Our target is the ATP pyrophosphatase domain of GMP synthase subunit B from Saccharolobus islandicus. The site is a patchwork of helices and loops, with both hydrophobic and charged side chains.

Here is the target: FDPASFVKEIGPQLKQKVGNERVLAAVSGGVDSTTAAVLAYNLLGNKVIPVLIDTGFLRKNEAEKIKAYLSNVLPNLIVVDERETFTSEIEGMEEAEAKRKKFRELFYSSISSLMRKFNAKYLMQGTIAADWVETQGGIKTQHNVLVQIGIDTEKEWGFTLIEPLADLYKNEVRELARYLKLPKEISER

And here is our starting nanobody: QLQLVESGGGLVQAGGSMRLSCAASRNLNIVIYGWHRQAPGKQRELVAKITDLRTSYADSVKGRFTISRDNTKNTVYLQMNSLKVEDTAVYYCAALVGYSGRVYWGQGTQVTVSS

Predicted complex (target, then binder):
Amino acid sequence: FDPASFVKEIGPQLKQKVGNERVLAAVSGGVDSTTAAVLAYNLLGNKVIPVLIDTGFLRKNEAEKIKAYLSNVLPNLIVVDERETFTSEIEGMEEAEAKRKKFRELFYSSISSLMRKFNAKYLMQGTIAADWVETQGGIKTQHNVLVQIGIDTEKEWGFTLIEPLADLYKNEVRELARYLKLPKEISER
Amino acid sequence: QLQLVESGGGLVQAGGSMRLSCAASRNLNIVIYGWHRQAPGKQRELVAKITDLRTSYADSVKGRFTISRDNTKNTVYLQMNSLKVEDTAVYYCAALVGYSGRVYWGQGTQVTVSS
């Protein structure tokens, strides 16, 4: 895997797909989502609106720590405070799967609001090829609930997904992260 | 639930061409389509995959096979040129749905290349 060749290959295609539209990039502080956002920012500049949704379930000051870590590679990262919304809706729930489903619903609701606020057409996610390997044996994923709900993102929400890392494996994403100069606190996770 | 339906398989002479199609039953956010094949007595292997941004191929089919997709029809194609007897296999369509990370598989279509 050669990160420079990957960026050179994907750059024109991503620019052509996005055109003059805006891209919302959800950043979690994990290597996959952060690598996707930094890649897009380097290629598209201020058309990329990177957001970290603070759900209230992060460690104390974690959102501000992540923003500080990323200040050099993702200077336009926006922290969105949704702590009260998430905690009020989830606190007191006992069933683990119901909590996960509610969390995903709230997360995508926040994303949808941000997409409208910034008039973004594209939502960028950092899904990687690990799902191909895992599905050979009938793999369960945390995202199954959203597919079962049958959300048509283009028809219902007016935006389209971009998955720039979808065919990369975890080791390739880490190599790309190092090439893009992500801080070691993120790239070695 | 997503269903994938392959079509276009059959018998073809060596050196010939064939186009496979795979239609998805629902308009979901499919981020990767793949074609795999399984020859008799062998393991299933990836032949080609396509995202909105990239295509990639197994070395054994590079320059002969072309993967393409039509998002308006929720369909992926495999154009197979210069077919060889070694290309004889059951060809399977696969699709990765972006929100779930789950891969769905078609039932397969037989391709037989005769000498």
């Amino acid at each position: 895997f050669d990160p420079a060749s990957f960026v050179k290959e994907i750059g024109p295609q991503l620019k052509q797909k996005v055109g003059n539209e805006r891209v919302l990039a959800a950043v979690s502080g994990g290597v996959d989502s952060t690598t996707a956002a930094v890649l897009a920012y380097n290629l598209l500049g201020n058309k990329v609106i990177p957001v970290l949704i603070d759900t209230g379930f992060l460690r104390k000051n974690e959102a501000e720590k992540i923003k500080a870590y990323l200040s050099n590679v993702l200077p336009n990262l926006i922290v969105v405070d949704e702590r009260e919304t998430f905690t009020s809706e989830i606190e007191g729930m006992e069933e683990a799967e119901a909590k996960r489903k509610k969390f995903r619903e709230l997360f995508y609701s926040s994303i949808s609001s941000l997409m409208r606020k910034f008039n973004a057409k594209y939502l960028m996610q950092g899904t990687i090829a690990a799902d191909w390997v895992e599905t050979q044996g009938g793999i369960k994923t945390q995202h199954n609930v959203l597919v079962q709900i049958g959300i048509d993102t283009e028809k219902e929400w007016g935006f389209t997904l971009i998955e720039p890392l979808a065919d990369l494996y975890k080791n390739e994403v880490r190599e790309l992260a190092r090439y893009l100069k992500l801080p070691k606190e993120i790239s070695e996770r | 639930q997503l269903q994938l339906v392959e079509s276009g398989g059959g018998l073809v002479q060596a050196g010939g061409s064939m186009r496979l199609s795979c239609a998805a039953s629902r308009n979901l956010n499919i981020v990767i389509y793949g074609w795999h094949r399984q020859a008799p007595g062998k393991q299933r292997e990836l032949v080609a995959k396509i995202t909105d941004l990239r295509t990639s191929y197994a070395d054994s089919v590079k320059g002969r096979f072309t993967i393409s997709r039509d998002n308006t029809k929720n369909t992926v194609y495999l154009q197979m040129n210069s077919l060889k007897v070694e290309d004889t296999a059951v060809y399977y369509c696969a699709a990765l749905v972006g929100y779930s990370g789950r891969v769905y598989w078609g039932q397969g279509t037989q391709v037989t290349v005769s000498s």

Every structure and change in binding here is computed, and none is measured. Residues are numbered sequentially along each chain, not by an antibody scheme. Each step edits the best nanobody so far, the incumbent, usually at several places in its binding loops, the CDRs.

We begin with lysine in place of Thr51 in CDR2 and glycine in place of Ser100 in CDR3. This variant's affinity is estimated to be lower than the incumbent's. Neither design settles reliably onto the target, so contacts cannot tell us why. We keep the starting sequence.

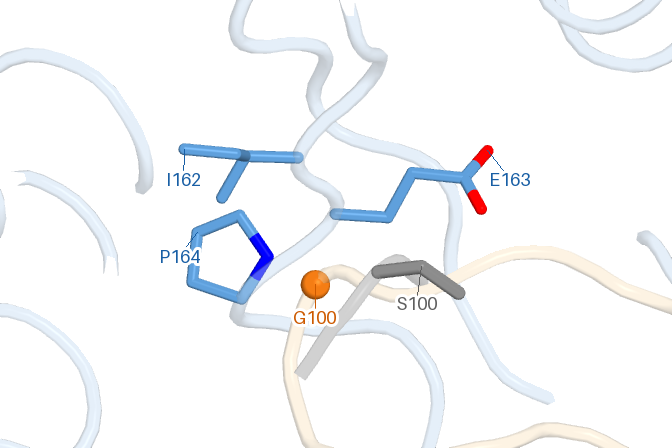
Glycine in place of Ser100 near target Ile162, Glu163 and Pro164, with the old binder overlaid on the new pose (old side chain gray, new orange, target blue). These views use one predicted model apiece and draw its polar contacts as dashes; only those that persist from model to model count as bonds in the text.

Next come glycine in place of Asn29 in CDR1 and phenylalanine in place of Tyr99 in CDR3. Predicted binding strength seems about level with the incumbent's. The edits remove an amide and a hydroxyl, but the nanobody's placement stays uncertain, and neither is kept.

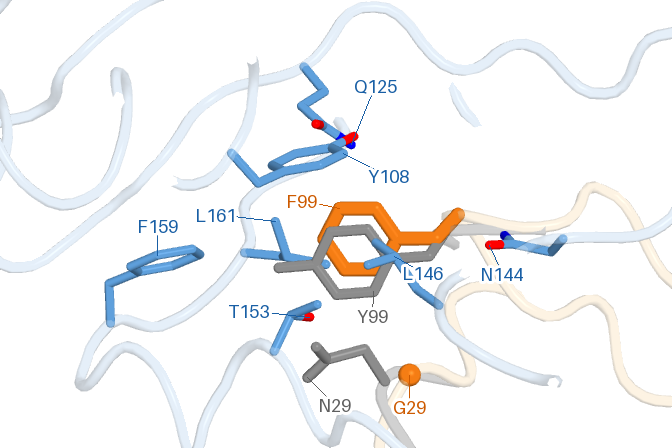
Phenylalanine in place of Tyr99 and glycine in place of Asn29, with target Tyr108, Thr153 and Leu161.

When we introduce phenylalanine in place of Leu53 in CDR2 and lysine in place of Gly101 in CDR3, the modelled complex is tighter. A credible pose now emerges. Phe53 nestles among the target's helical Ile10, Gln13, Leu14 and Lys17 and its loop residues Ile162 and Pro164, while Lys101 rests on target Thr127. A broad ring plausibly suits that largely hydrophobic pocket, though either edit could be responsible. This becomes the incumbent.

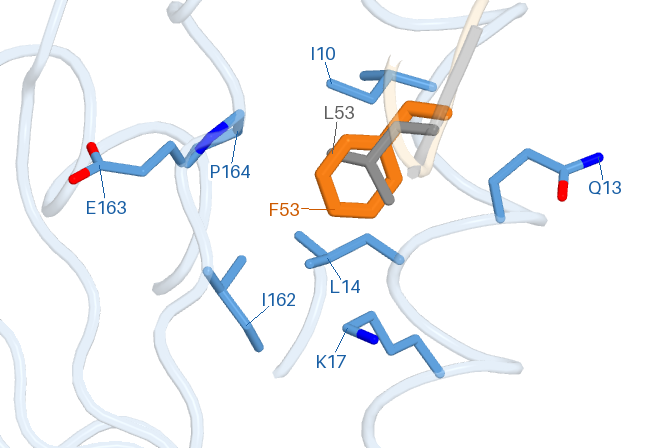
Phenylalanine in place of Leu53, with target Ile10, Leu14, Ile162 and Pro164.

With lysine in place of Val31, valine in place of Arg54 and phenylalanine in place of Arg102, affinity is expected to fall sharply. In the incumbent, Val31 touches target Glu163, and Arg54 lies against target Phe6 and Glu9 and forms a salt bridge with Asp167; Arg102 has no lasting partner. The variant has no dependable pose. Losing the salt bridge may contribute, and we discard all three.

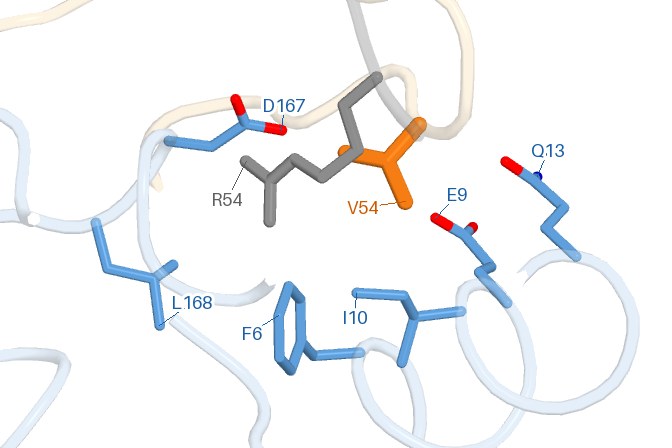
Valine in place of Arg54, with target Phe6, Glu9 and Asp167.

For valine in place of Asn29 and glutamate in place of Val103, the prediction is weakened binding. Position 29 moves from target Leu161 to Glu154 as the nanobody shifts. Glu103, in CDR3, keeps valine's contact with target Trp132 and adds a hydrogen bond to Gln136. These contacts do not explain the loss, and the incumbent stays.

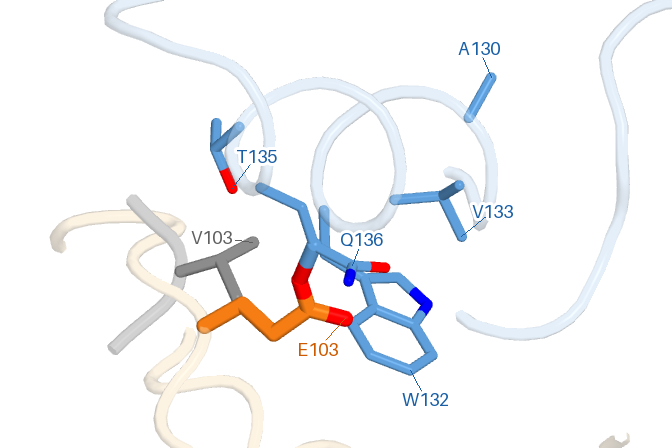
Glutamate in place of Val103, with target Trp132 and Gln136.

What histidines in place of Asn27 and Leu28 do, by prediction, is leave binding much as it was. In CDR1, Asn27 has no regular partner and Leu28 leans on target Ile151, whereas both histidines merely graze target Glu156. New hydrogen bonds from Gln1 and Asn29 to the target's backbone may compensate. We keep neither edit.

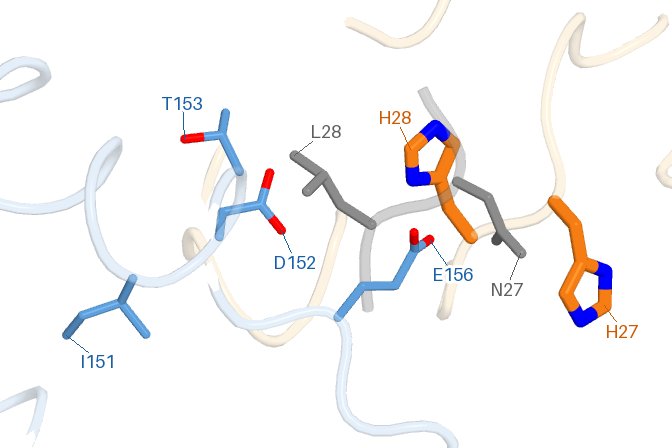
Histidines in place of Asn27 and Leu28, with target Ile151 and Glu156.

Now take asparagine in place of Arg26, histidine in place of Asn27 and glutamate in place of Thr51. Estimated affinity is far below the incumbent's. Of the old residues, only Thr51 steadily touches the target, at Asp167, and the variant cannot be placed with confidence. Repulsion between glutamate and that aspartate is a reasonable suspect. The edits are dropped.

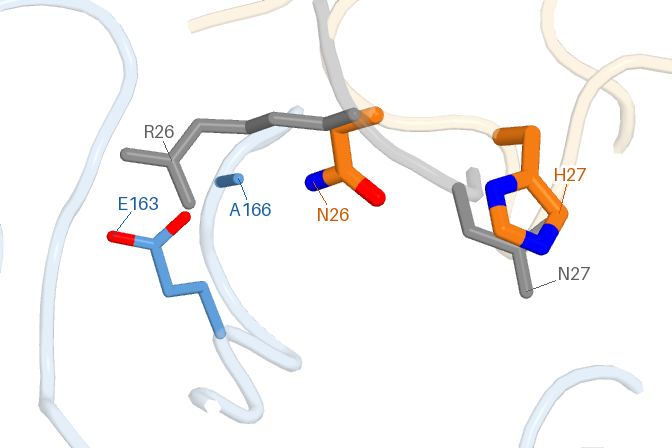
Asparagine in place of Arg26 and histidine in place of Asn27, the old binder overlaid on the new pose, with target Glu163 and Ala166.

With threonine in place of Leu28 and glutamate in place of Asp52, computed binding strength seems roughly level. Thr28 only brushes target Ile151, where leucine makes fuller contact. In CDR2, Glu52 preserves aspartate's salt bridge to target Lys17, suggesting that either acid can serve. The incumbent stands.

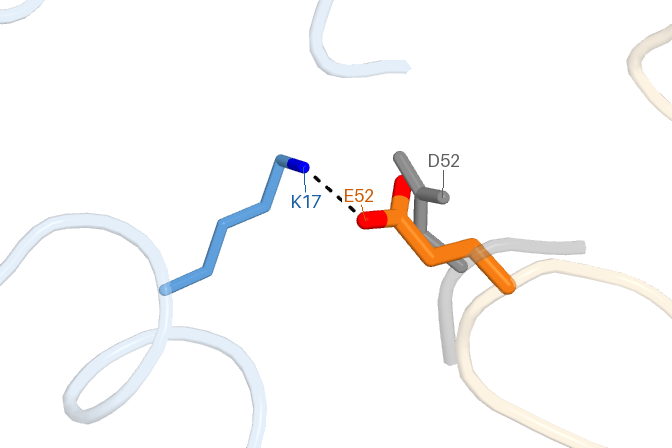
Glutamate in place of Asp52, with target Lys17.

When we put leucine in place of Ile32, phenylalanine in place of Tyr99 and glutamate in place of Arg102, the predicted complex is much tighter. The pose adjusts, and position 32 keeps target Asp167 while trading Ala166 for Ala129 and Trp132. Where Tyr99 meets target Leu161, Phe99 also reaches Tyr108 and Phe159, good company for a nonpolar ring. Position 102 still lacks a steady partner. Better hydrophobic packing is a plausible reason, although no edit is isolated. All three carry forward.

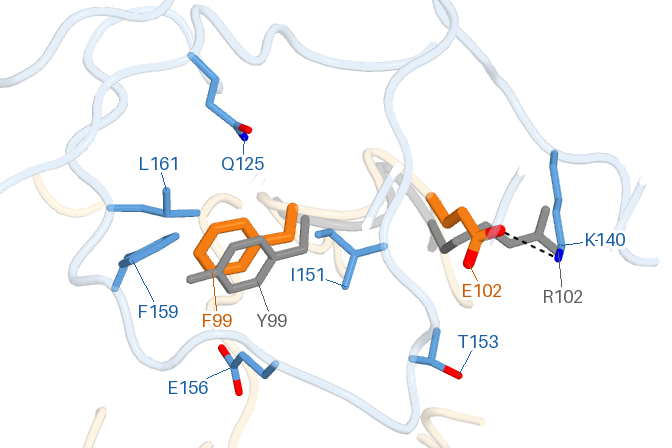
Phenylalanine in place of Tyr99 and glutamate in place of Arg102, with target Lys140, Phe159 and Leu161.

Given tyrosine in place of Phe99 and glycine in place of Lys101, affinity is expected to decrease. Tyr99 retains the ring's neighbours and adds hydrogen bonds to target Tyr108 and Thr153. Gly101, however, gives up target Thr127 and scarcely reaches Asp131. Lost packing or a floppier CDR3 may outweigh the new bonds, and we keep the incumbent.

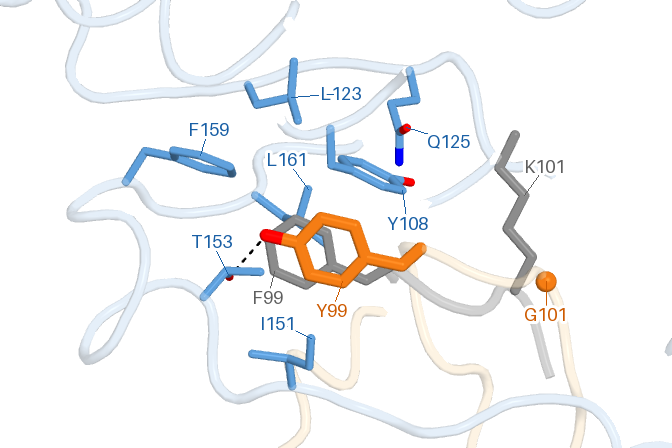
Tyrosine in place of Phe99 and glycine in place of Lys101, with target Tyr108, Thr153 and Phe159.

For glutamines in place of Leu96 and Gly98, with leucine in place of Ser100, the computed verdict is greatly weakened binding. In the incumbent, Leu96 rests on target Thr127, and Gly98's backbone hydrogen-bonds to Gln125 and Thr127. Afterwards, Gln96 bonds to the target backbone at Ile128 and Ala130, Gln98 meets Leu161 and Glu163, and previously unpartnered position 100 finds Leu146 and Val147. Perhaps a side chain at 98 spoils the close backbone approach; Asp52 also loses its salt bridge. Nothing is kept.

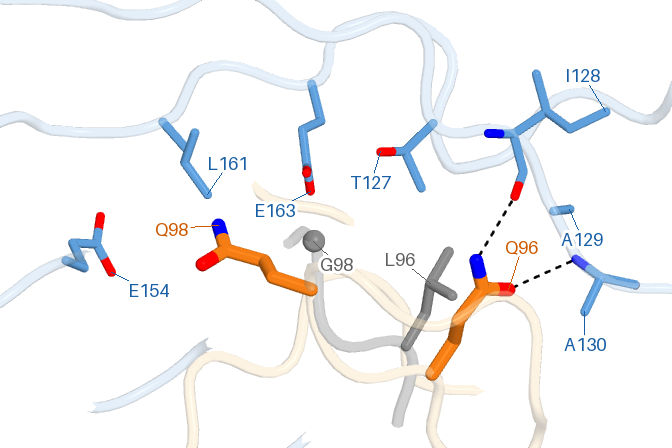
Glutamines in place of Leu96 and Gly98, with target Thr127, Ala130 and Glu163.

The predicted effect of isoleucine in place of Val31 and leucine in place of Phe53 is to reduce binding greatly. Position 31 exchanges target Leu161 for Thr127. Leu53 holds on to target Gln13 and Pro164 but loses the rest of the pocket, including Ile10, Leu14 and Ile162. That again suggests the ring fills this space better, though Ile31 may share the blame. The incumbent remains.

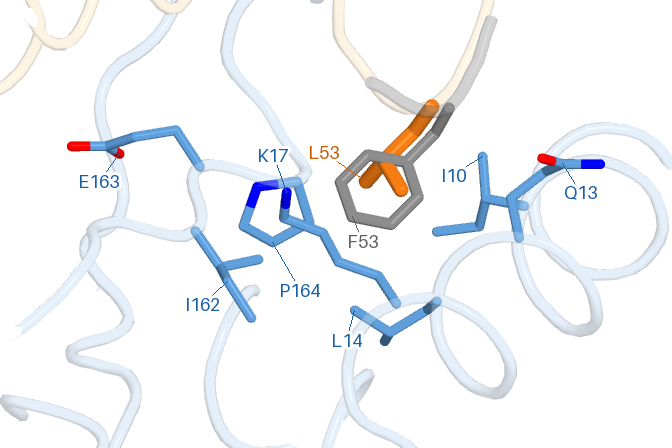
Leucine in place of Phe53, with target Ile10, Gln13, Leu14 and Pro164.

This step puts threonine in place of Ser100 and serine in place of Val103. Affinity is estimated to be slightly higher than the incumbent's. Thr100, with its extra methyl group, touches target Ile149, where serine has no steady contact. Ser103 swaps valine's packing on target Trp132 for hydrogen bonds to Asp131 and Trp132. Either could supply the small gain, and both carry forward.

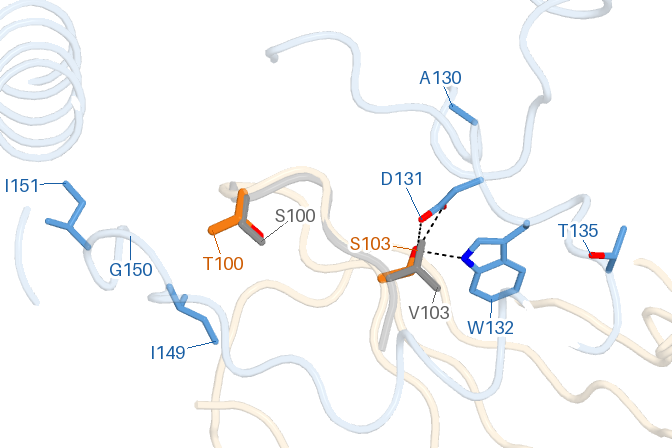
Serine in place of Val103 and threonine in place of Ser100, with target Asp131, Trp132 and Ile149.

Now consider tyrosine in place of Leu32, valine in place of Leu96 and tyrosine in place of Ser103. Modelled binding strength seems far lower. Tyr32 loses target Trp132, the shorter Val96 hardly reaches Thr127, and Tyr103 trades serine's hydrogen bonds for contact with target Ala130 and Ile139. The bulky rings may push the nanobody out of position, and Asp52's salt bridge disappears. We set these edits aside.

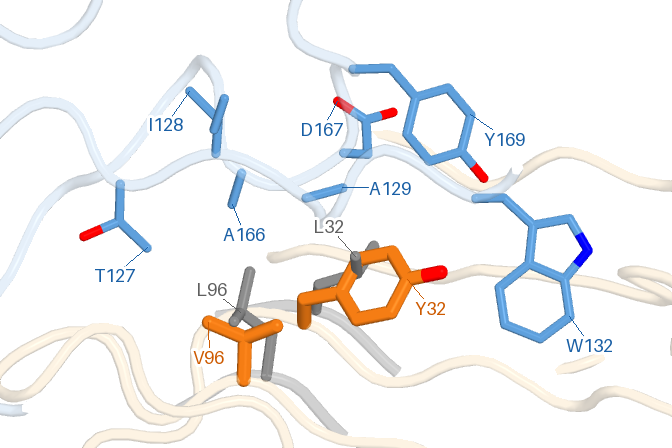
Tyrosine in place of Leu32 and valine in place of Leu96, with target Thr127, Trp132 and Asp167.

When we introduce serine in place of Leu28 and glycine in place of Asn29, the complex is predicted to be weaker. Leu28 has no steady partner by now, and Ser28 gains a hydrogen bond to target Asp152. But Gly29 loses asparagine's hydrogen bond to target Thr153 and most of its contact with Leu161, which may cost more. Neither edit is adopted.

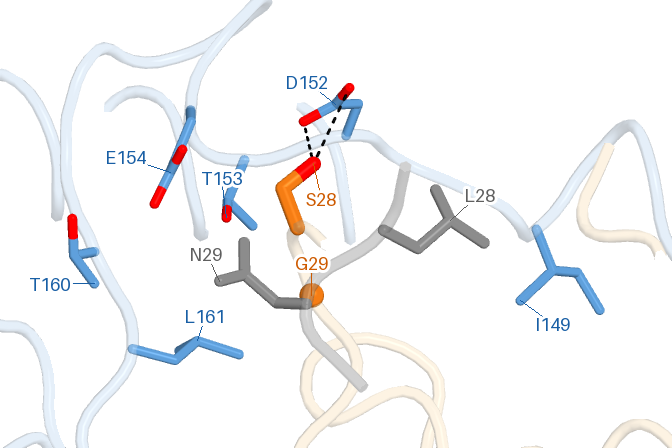
Glycine in place of Asn29 and serine in place of Leu28, with target Asp152, Thr153 and Leu161.

Our best design therefore carries Leu32, Phe53, Phe99, Thr100, Lys101, Glu102 and Ser103, and is predicted to bind far better than the start, with a confidently modelled interface.

Here is its sequence: QLQLVESGGGLVQAGGSMRLSCAASRNLNIVLYGWHRQAPGKQRELVAKITDFRTSYADSVKGRFTISRDNTKNTVYLQMNSLKVEDTAVYYCAALVGFTKESYWGQGTQVTVSS

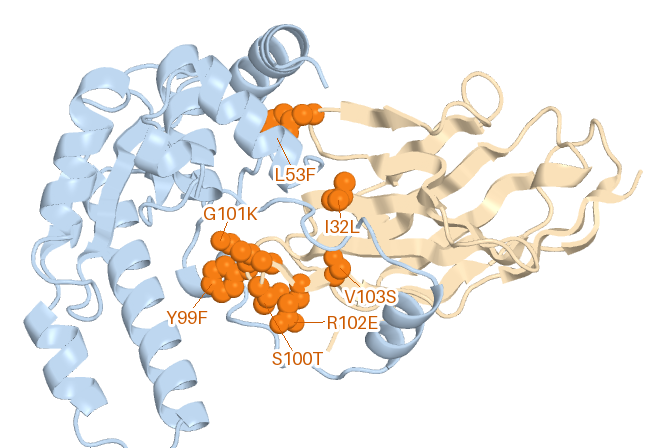
The whole final complex, target pale blue and nanobody pale orange, with side chains that differ from the start as orange spheres.

So what does this target want? In CDR2, the predictions favor an aromatic ring at 53 for the pocket around target Ile10, Leu14 and Ile162. Beside it belong an acid at 52 for target Lys17 and arginine at 54 for target Glu9 and Asp167. In CDR3, they favor Leu96, Gly98 and Lys101 against target Thr127, Phe99 by target Tyr108 and Leu161 and, more modestly, small hydroxyl-bearing residues at 100 and 103. In CDR1, they favor Leu32 on target Trp132 and Asn29 bonded to target Thr153.

They argue against an acid at 51, bulky rings at 32 and 103, a large side chain at 98, and glycine at 29 or 101 in this pose. Because the edits come in groups, each preference is an inference. Above all, avoid trading these anchors for fresh contacts, since variants can gain hydrogen bonds and still lose predicted affinity.